A helix-turn-helix surface sets a binder two chemical tasks at once. Its helices display oily side chains that are best shielded from water, while its turns expose polar groups that are costly to bury without a hydrogen-bonding partner. Here a nanobody faced such a surface on a helix-turn-helix domain-containing protein from Escherichia coli. All structures and binding outcomes below were predicted by computation, and none was measured in an assay.

The target sequence was: MDKNETLLLTTSRIREMLGGISRVTFLNWRKKWEAAGTPFPEPLHNLSVSSRHIYRYHDVVKFFESVGIISDSDNQ

The starting nanobody was: QVQLVESGGGLVQAGGSLRLSCAASGSIFRILVMGWYRQAPGKQREVVATSDEAGYINYADSVKGRFTISRDNDKNTVDLQMNNLKPEDTADYYCRAIVELSSGRQRIYWGQGTQVTVSS

In silico complex, binder last:
């Protein structure tokens, strides 16, 4: 099936990609990434409203690859 | 570097119970998320239950009230108690963990799976 994955992601969808983790856990991971010099991608400013952040799917996947979360199936 | 091993699968009649167990071993600094996924023939793999490092537990709607996940951080194990099993619960069940390695990297590991068959 040639199905385009969602080009845009909400924070909730990102948390689902990580196994349904809590907001607290995601926030703690973001703090850890930032402290390590690898901050989570910026949301799309023109599409984010109030505290509801929207992210580009490609940016999130590239980030997960850079910190090692997603590379197991591709690199083994 | 890290290995997940599932156990406890098998054949059970509808209404019955099974308990799955998953043990993580290897070069683990700590386990961040641990949980269970399942895949029925011809279907996509789906989340069943997960436990994150903050103690938050997530269940699929289809298993709420029937399945209970429990985690032992000292043993690096996660168990899934499955009660009131239904034929639609028939699937290969996979353990998954997001692990922090001693290098500081975070990485996803999967177990090889254990089959659960629920007969009517």
């Amino acid at each position: 099936m040639d199905k385009n994955e969602t080009l845009l992601l909400t924070t909730s969808r990102i948390r689902e990609m990580l196994g349904g983790i809590s907001r607290v856990t995601f926030l703690n991971w973001r703090k850890k990434w930032e402290a390590a010099g690898t901050p989570f991608p910026e949301p799309l400013h023109n599409l984010s409203v109030s505290s509801r952040h929207i992210y580009r799917y490609h940016d999130v996947v590239k980030f997960f690859e850079s910190v090692g979360i997603i590379s197991d199936s591709d690199n083994q | 570097q890290v290995q997940l091993v599932e156990s406890g699968g098998g054949l059970v009649q509808a209404g019955g119970s099974l308990r799955l167990s998953c043990a993580a071993s290897g070069s683990i600094f700590r386990i961040l998320v641990m949980g269970w996924y399942r895949q029925a023939p011809g279907k996509q793999r789906e989340v069943v239950a997960t436990s994150d490092e903050a103690g938050y537990i997530n269940y699929a709607d289809s298993v709420k009230g029937r399945f209970t996940i429990s985690r032992d951080n000292d043993k690096n194990t996660v168990d899934l108690q499955m009660n009131n099993l239904k034929p639609e619960d028939t699937a290969d069940y996979y353990c998954r963990a997001i692990v922090e390695l001693s290098s500081g990297r975070q990485r996803i590991y999967w177990g090889q799976g254990t089959q659960v068959t629920v007969s009517s």

Residues are numbered sequentially along each chain, not by an antibody scheme, and belong to the nanobody unless assigned to the target. Each mutant was built on the baseline, the best design up to that point, and compared with it.

The first edit was R107K in CDR3. The starting nanobody had no reliable placement on the target, so no contacts could be assigned to R107. The mutant ranked about level with the baseline and was set aside. Exchanging one positive side chain for another left the pose unresolved.

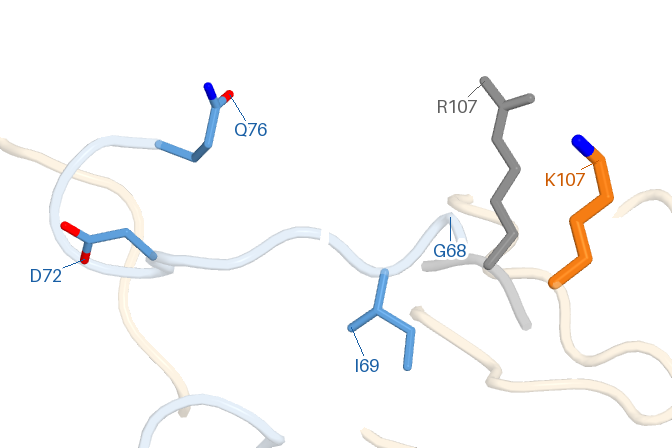
R107K near target G68 and I69, with the old side chain gray, the new one orange and target residues blue. Each close-up shows one of several predicted models, with close polar atoms joined by dashes; the text counts only contacts that most of the models share.

D52F and Y56E changed two CDR2 residues, likewise without known partners. The pair was expected to hurt and was dropped. With the pose still uncertain, no contact could explain the decline.

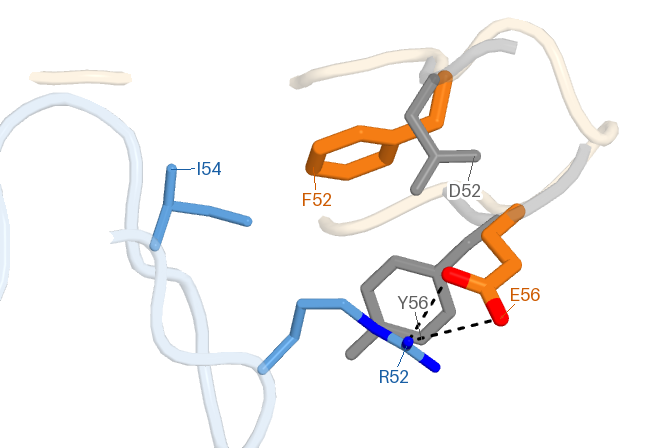
D52F and Y56E near target R52 and I54, with the old binder laid onto the new pose.

N58R in CDR2 came with R96W and Q106W in CDR3, again at positions with no defined contacts. This mutant was expected to be a stronger binder and became the baseline. A pose emerged in which R58 formed a salt bridge with target E16 and lay against target G20, while W96 covered target L18 and G19. W106 nestled against target W29, W33 and I69, and its backbone hydrogen-bonded to that of target V67. The broad indole rings probably buried nonpolar surface, although the three edits shared the credit.

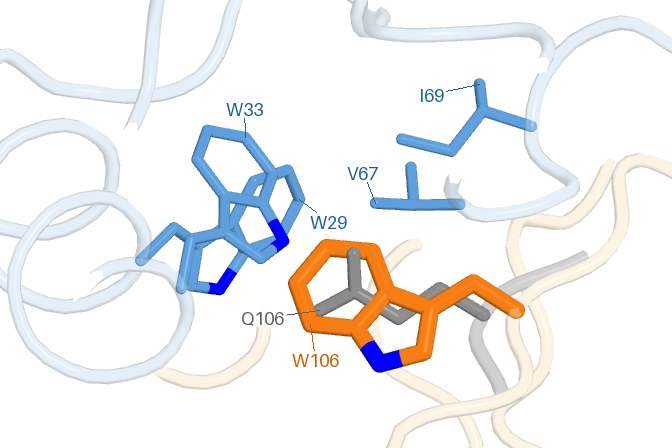
Q106W with target W29, W33, V67 and I69.

G104L replaced a CDR3 glycine that only grazed target V67. The result was a predicted gain, and the edit was kept. Leucine reached target K32 and A36, plausibly extending the hydrophobic contact over the lysine's hydrocarbon stem and the alanine's methyl group.

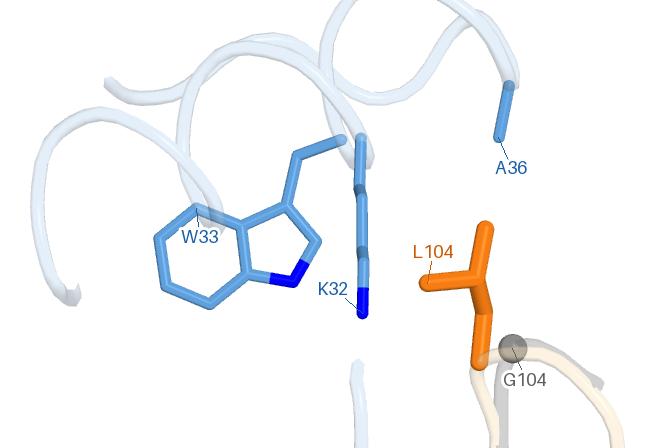
G104L with target K32, W33 and A36.

R58N and I108V were made together. By then R58 merely brushed target E16 and G20, while I108 in CDR3 rested on target I69. The mutant ranked higher, and both edits were adopted. The restored N58 hydrogen-bonded to the backbone of target G19 and lay against target G20. V108 retained the contact with target I69, and V33 in CDR1 gained one with target I21. A short amide may have suited the exposed glycine turn better than a long, loosely engaged arginine.

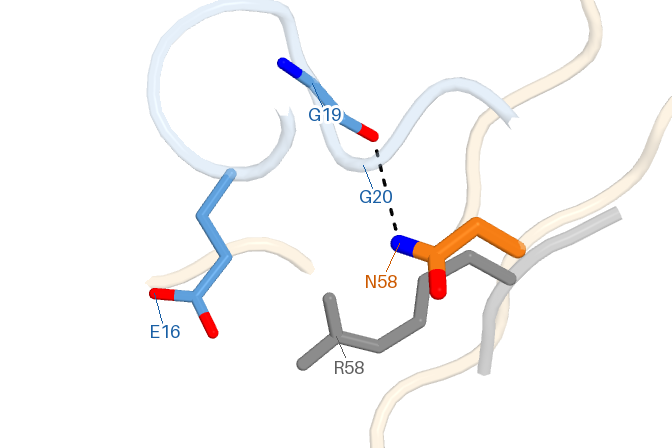
R58N with target E16, G19 and G20.

V33W enlarged the valine that lay against target I21 and W29, while W106L shrank the residue spanning target W29, W33 and I69. A large predicted loss followed, and neither edit was retained. The nanobody no longer had a dependable pose. Crowding at position 33, lost aromatic surface at 106, or both could have been responsible.

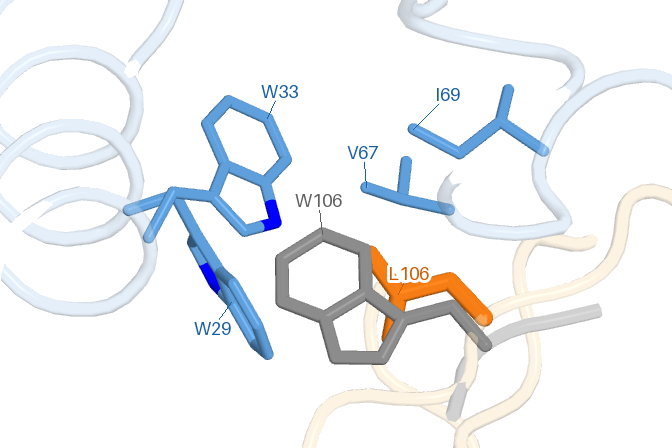
W106L with target W29, W33, V67 and I69.

D52S altered an aspartate that touched and hydrogen-bonded to target T25, and L104W altered the leucine on target K32 and A36. This mutant was expected to be a much weaker binder and was discarded. Its placement became uncertain. Serine may have been too short to replace the carboxylate, but the bulky tryptophan was also a suspect.

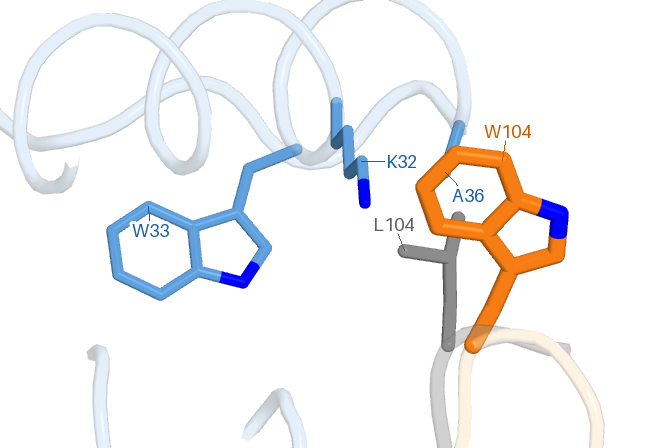
L104W with target K32, W33 and A36.

L32G removed a CDR1 side chain that leaned on target W29, and E53D shortened a CDR2 glutamate that scarcely reached the same ring. Together they were expected to help, and they entered the baseline. G32 made only a glancing contact with target W29, but D53 hydrogen-bonded to target T25 and W29, and I98 in CDR3 gained contact with target I69. Trimming both side chains may have let the surfaces settle closer.

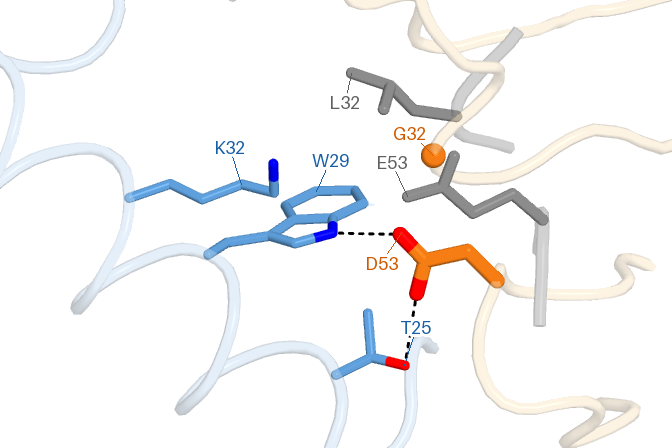
E53D and L32G with target T25, W29 and K32.

R107Y changed an arginine that just skimmed target G68. It ranked lower, so arginine stayed. Tyrosine made the same marginal contact, which left the loss unexplained.

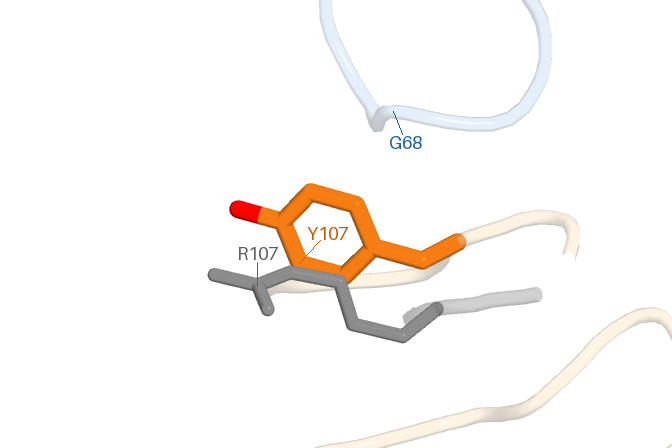
R107Y with target G68.

R107W revisited that peripheral position, accompanied by D52R. At this stage D52 sat against target I21 and T25 and hydrogen-bonded to the side chains of target S22 and T25 and the backbone of target S22. The pair was expected to hurt severely and was rejected. No trustworthy pose remained. Arginine, a long cationic donor, seemed ill suited to replace a compact acceptor, though the tryptophan may have contributed.

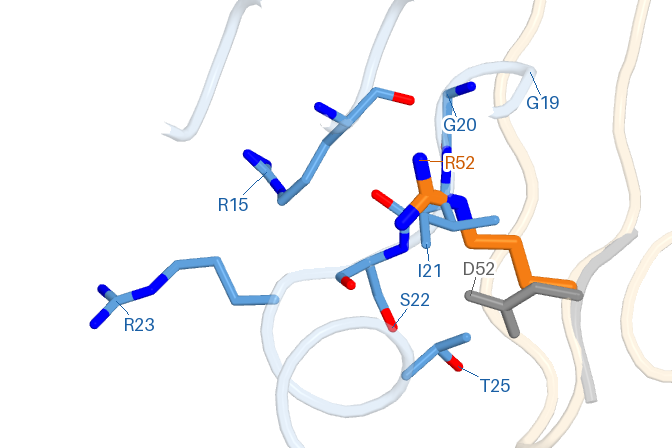
D52R laid onto the earlier design's pose, with target I21, S22, T25 and their neighbors.

G32M, T50N and D52T were combined. G32 bordered target W29, T50 in CDR2 touched target G19 and hydrogen-bonded to its backbone, and D52 held target S22 and T25. The mutant ranked far lower and was abandoned. Its pose was undefined, perhaps because two polar contacts with the turn had been disturbed while bulk returned to position 32.

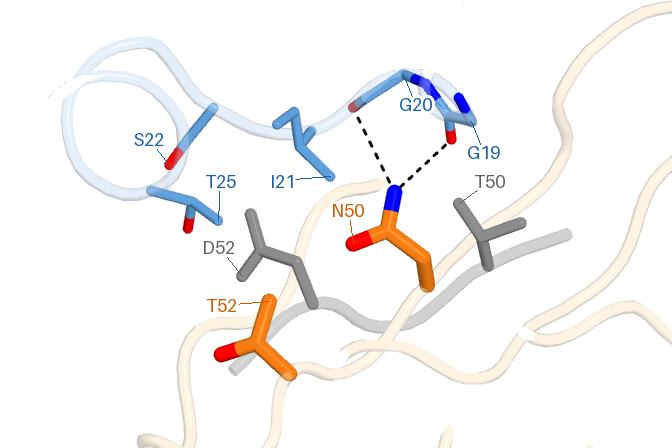
D52T and T50N with target G19, G20, I21, S22 and T25.

D52I alone changed the aspartate bonded to target S22 and T25. It brought a large predicted loss, and the baseline stood. This single edit was enough to leave the pose unresolved. An isoleucine side chain cannot accept hydrogen bonds, so it probably stranded the target's hydroxyls and backbone amide. The result suggested that losing the carboxylate had also mattered in the combined mutants.

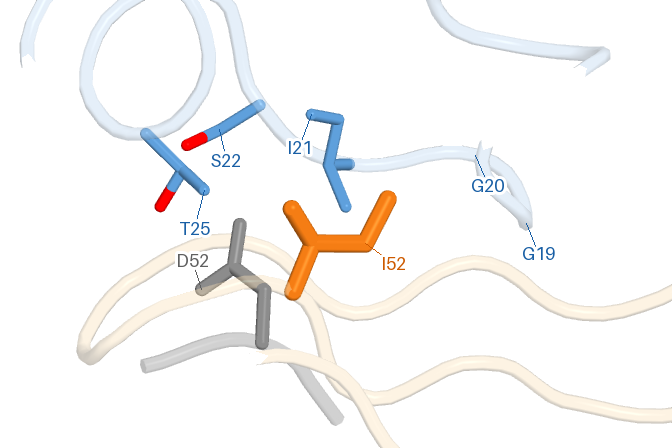
D52I laid onto the earlier design's pose, with target G19, G20, I21, S22 and T25.

V33L lengthened the valine on target I21 and W29, while L104G removed a leucine that by now had no persistent target contact. Predicted binding was essentially unchanged, and the pair was not kept. L33 touched target G19 and I21 but not target W29, and G104 grazed target A36, T38 and V67. W106 gained packing against target V67, whereas N58 lost its bond to target G19 and I98 lost contact with target I69. These changes may have offset one another.

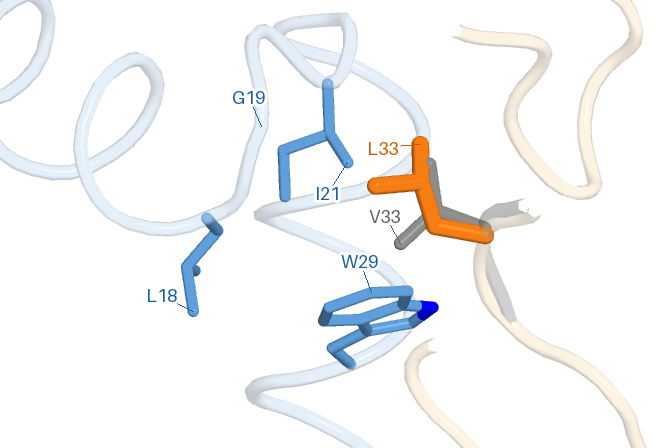
V33L with target L18, G19, I21 and W29.

L104G, at the disengaged leucine, was then paired with A54N, at a CDR2 alanine lightly touching target S22, V24 and T25. This mutant was expected to be a stronger binder and replaced the baseline. N54 only brushed target V24 and T25. W106 again gained packing against target V67, and Y56 met target I21, although D53 lost its bond to target T25. The benefit may have come from small shifts in neighboring residues, and could not be assigned to either edit.

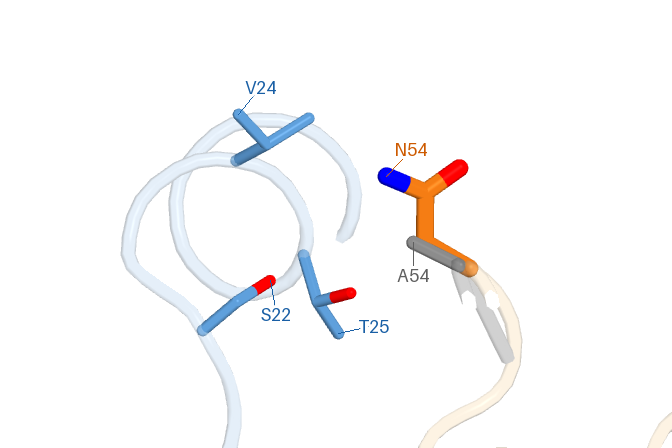
A54N with target S22, V24 and T25.

F29Y changed a CDR1 residue with no lasting target contact, G32S the glycine beside target W29, and D52T the aspartate bonded to target S22 and T25. The predicted loss was large, and all three were dropped. The pose was again indeterminate. Threonine's neutral hydroxyl probably could not replace the carboxylate, although the CDR1 edits were not tested separately.

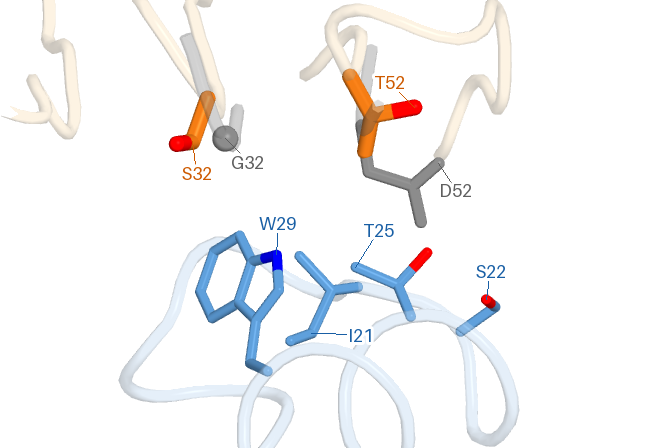
D52T and G32S with target I21, S22, T25 and W29.

G32L restored the original leucine where glycine faintly touched target W29. The mutant ranked far lower, and glycine was retained. L32 did pack against target W29, but I98 lost contact with target I69, and W106 lost packing against target K32 and V67. The leucine apparently acted as a wedge, making one contact while holding CDR3 away from others.

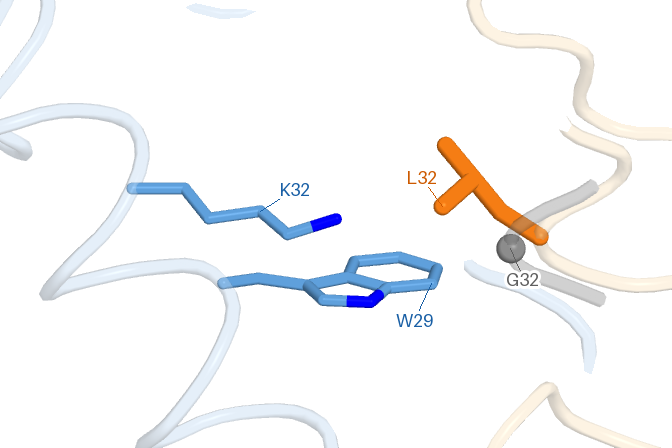
G32L with target W29 and K32.

The best design was therefore the mutant that introduced A54N and L104G. It ranked far above the start, had a confidently predicted interface, and carried six net edits: L32G, E53D, A54N, R96W, Q106W and I108V.

Its sequence was: QVQLVESGGGLVQAGGSLRLSCAASGSIFRIGVMGWYRQAPGKQREVVATSDDNGYINYADSVKGRFTISRDNDKNTVDLQMNNLKPEDTADYYCWAIVELSSGRWRVYWGQGTQVTVSS

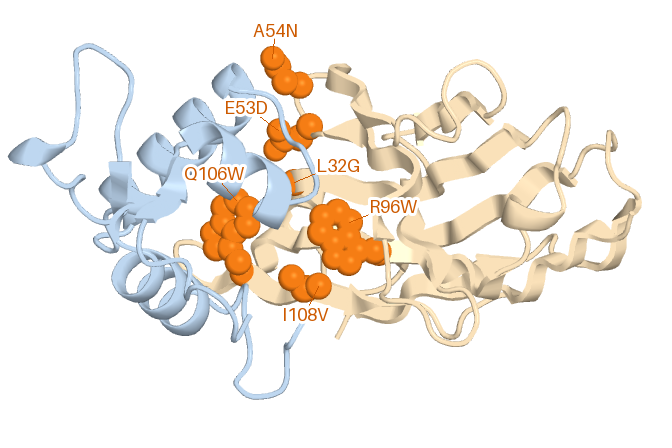
The whole final complex, with the target pale blue, the binder pale orange and side chains that differ from the start as orange spheres.

The predictions favored short polar side chains facing the target's turn and the start of the following helix. D52 bonded to target S22 and T25, and every mutant replacing it ranked lower. T50 and N58 bonded to the backbone of target G19, and D53 to target W29. Beside this network, the predictions favored hydrophobic cover: W96 on target L18, V33 and Y56 on target I21, I98 and V108 on target I69, and the broad ring of W106 across target W29, W33, V67 and I69. E100 formed a salt bridge with target K32, while R30 placed a like charge near that lysine, but neither position was varied.

The clearest things to avoid were losing the carboxylate at 52 and putting a leucine in place of glycine at 32. Aromatic replacements at 107 offered no predicted benefit, and leucine at 104 helped early but was later dispensable. Overall, the predictions favored added bulk only where it left the polar network and the CDR3 packing intact.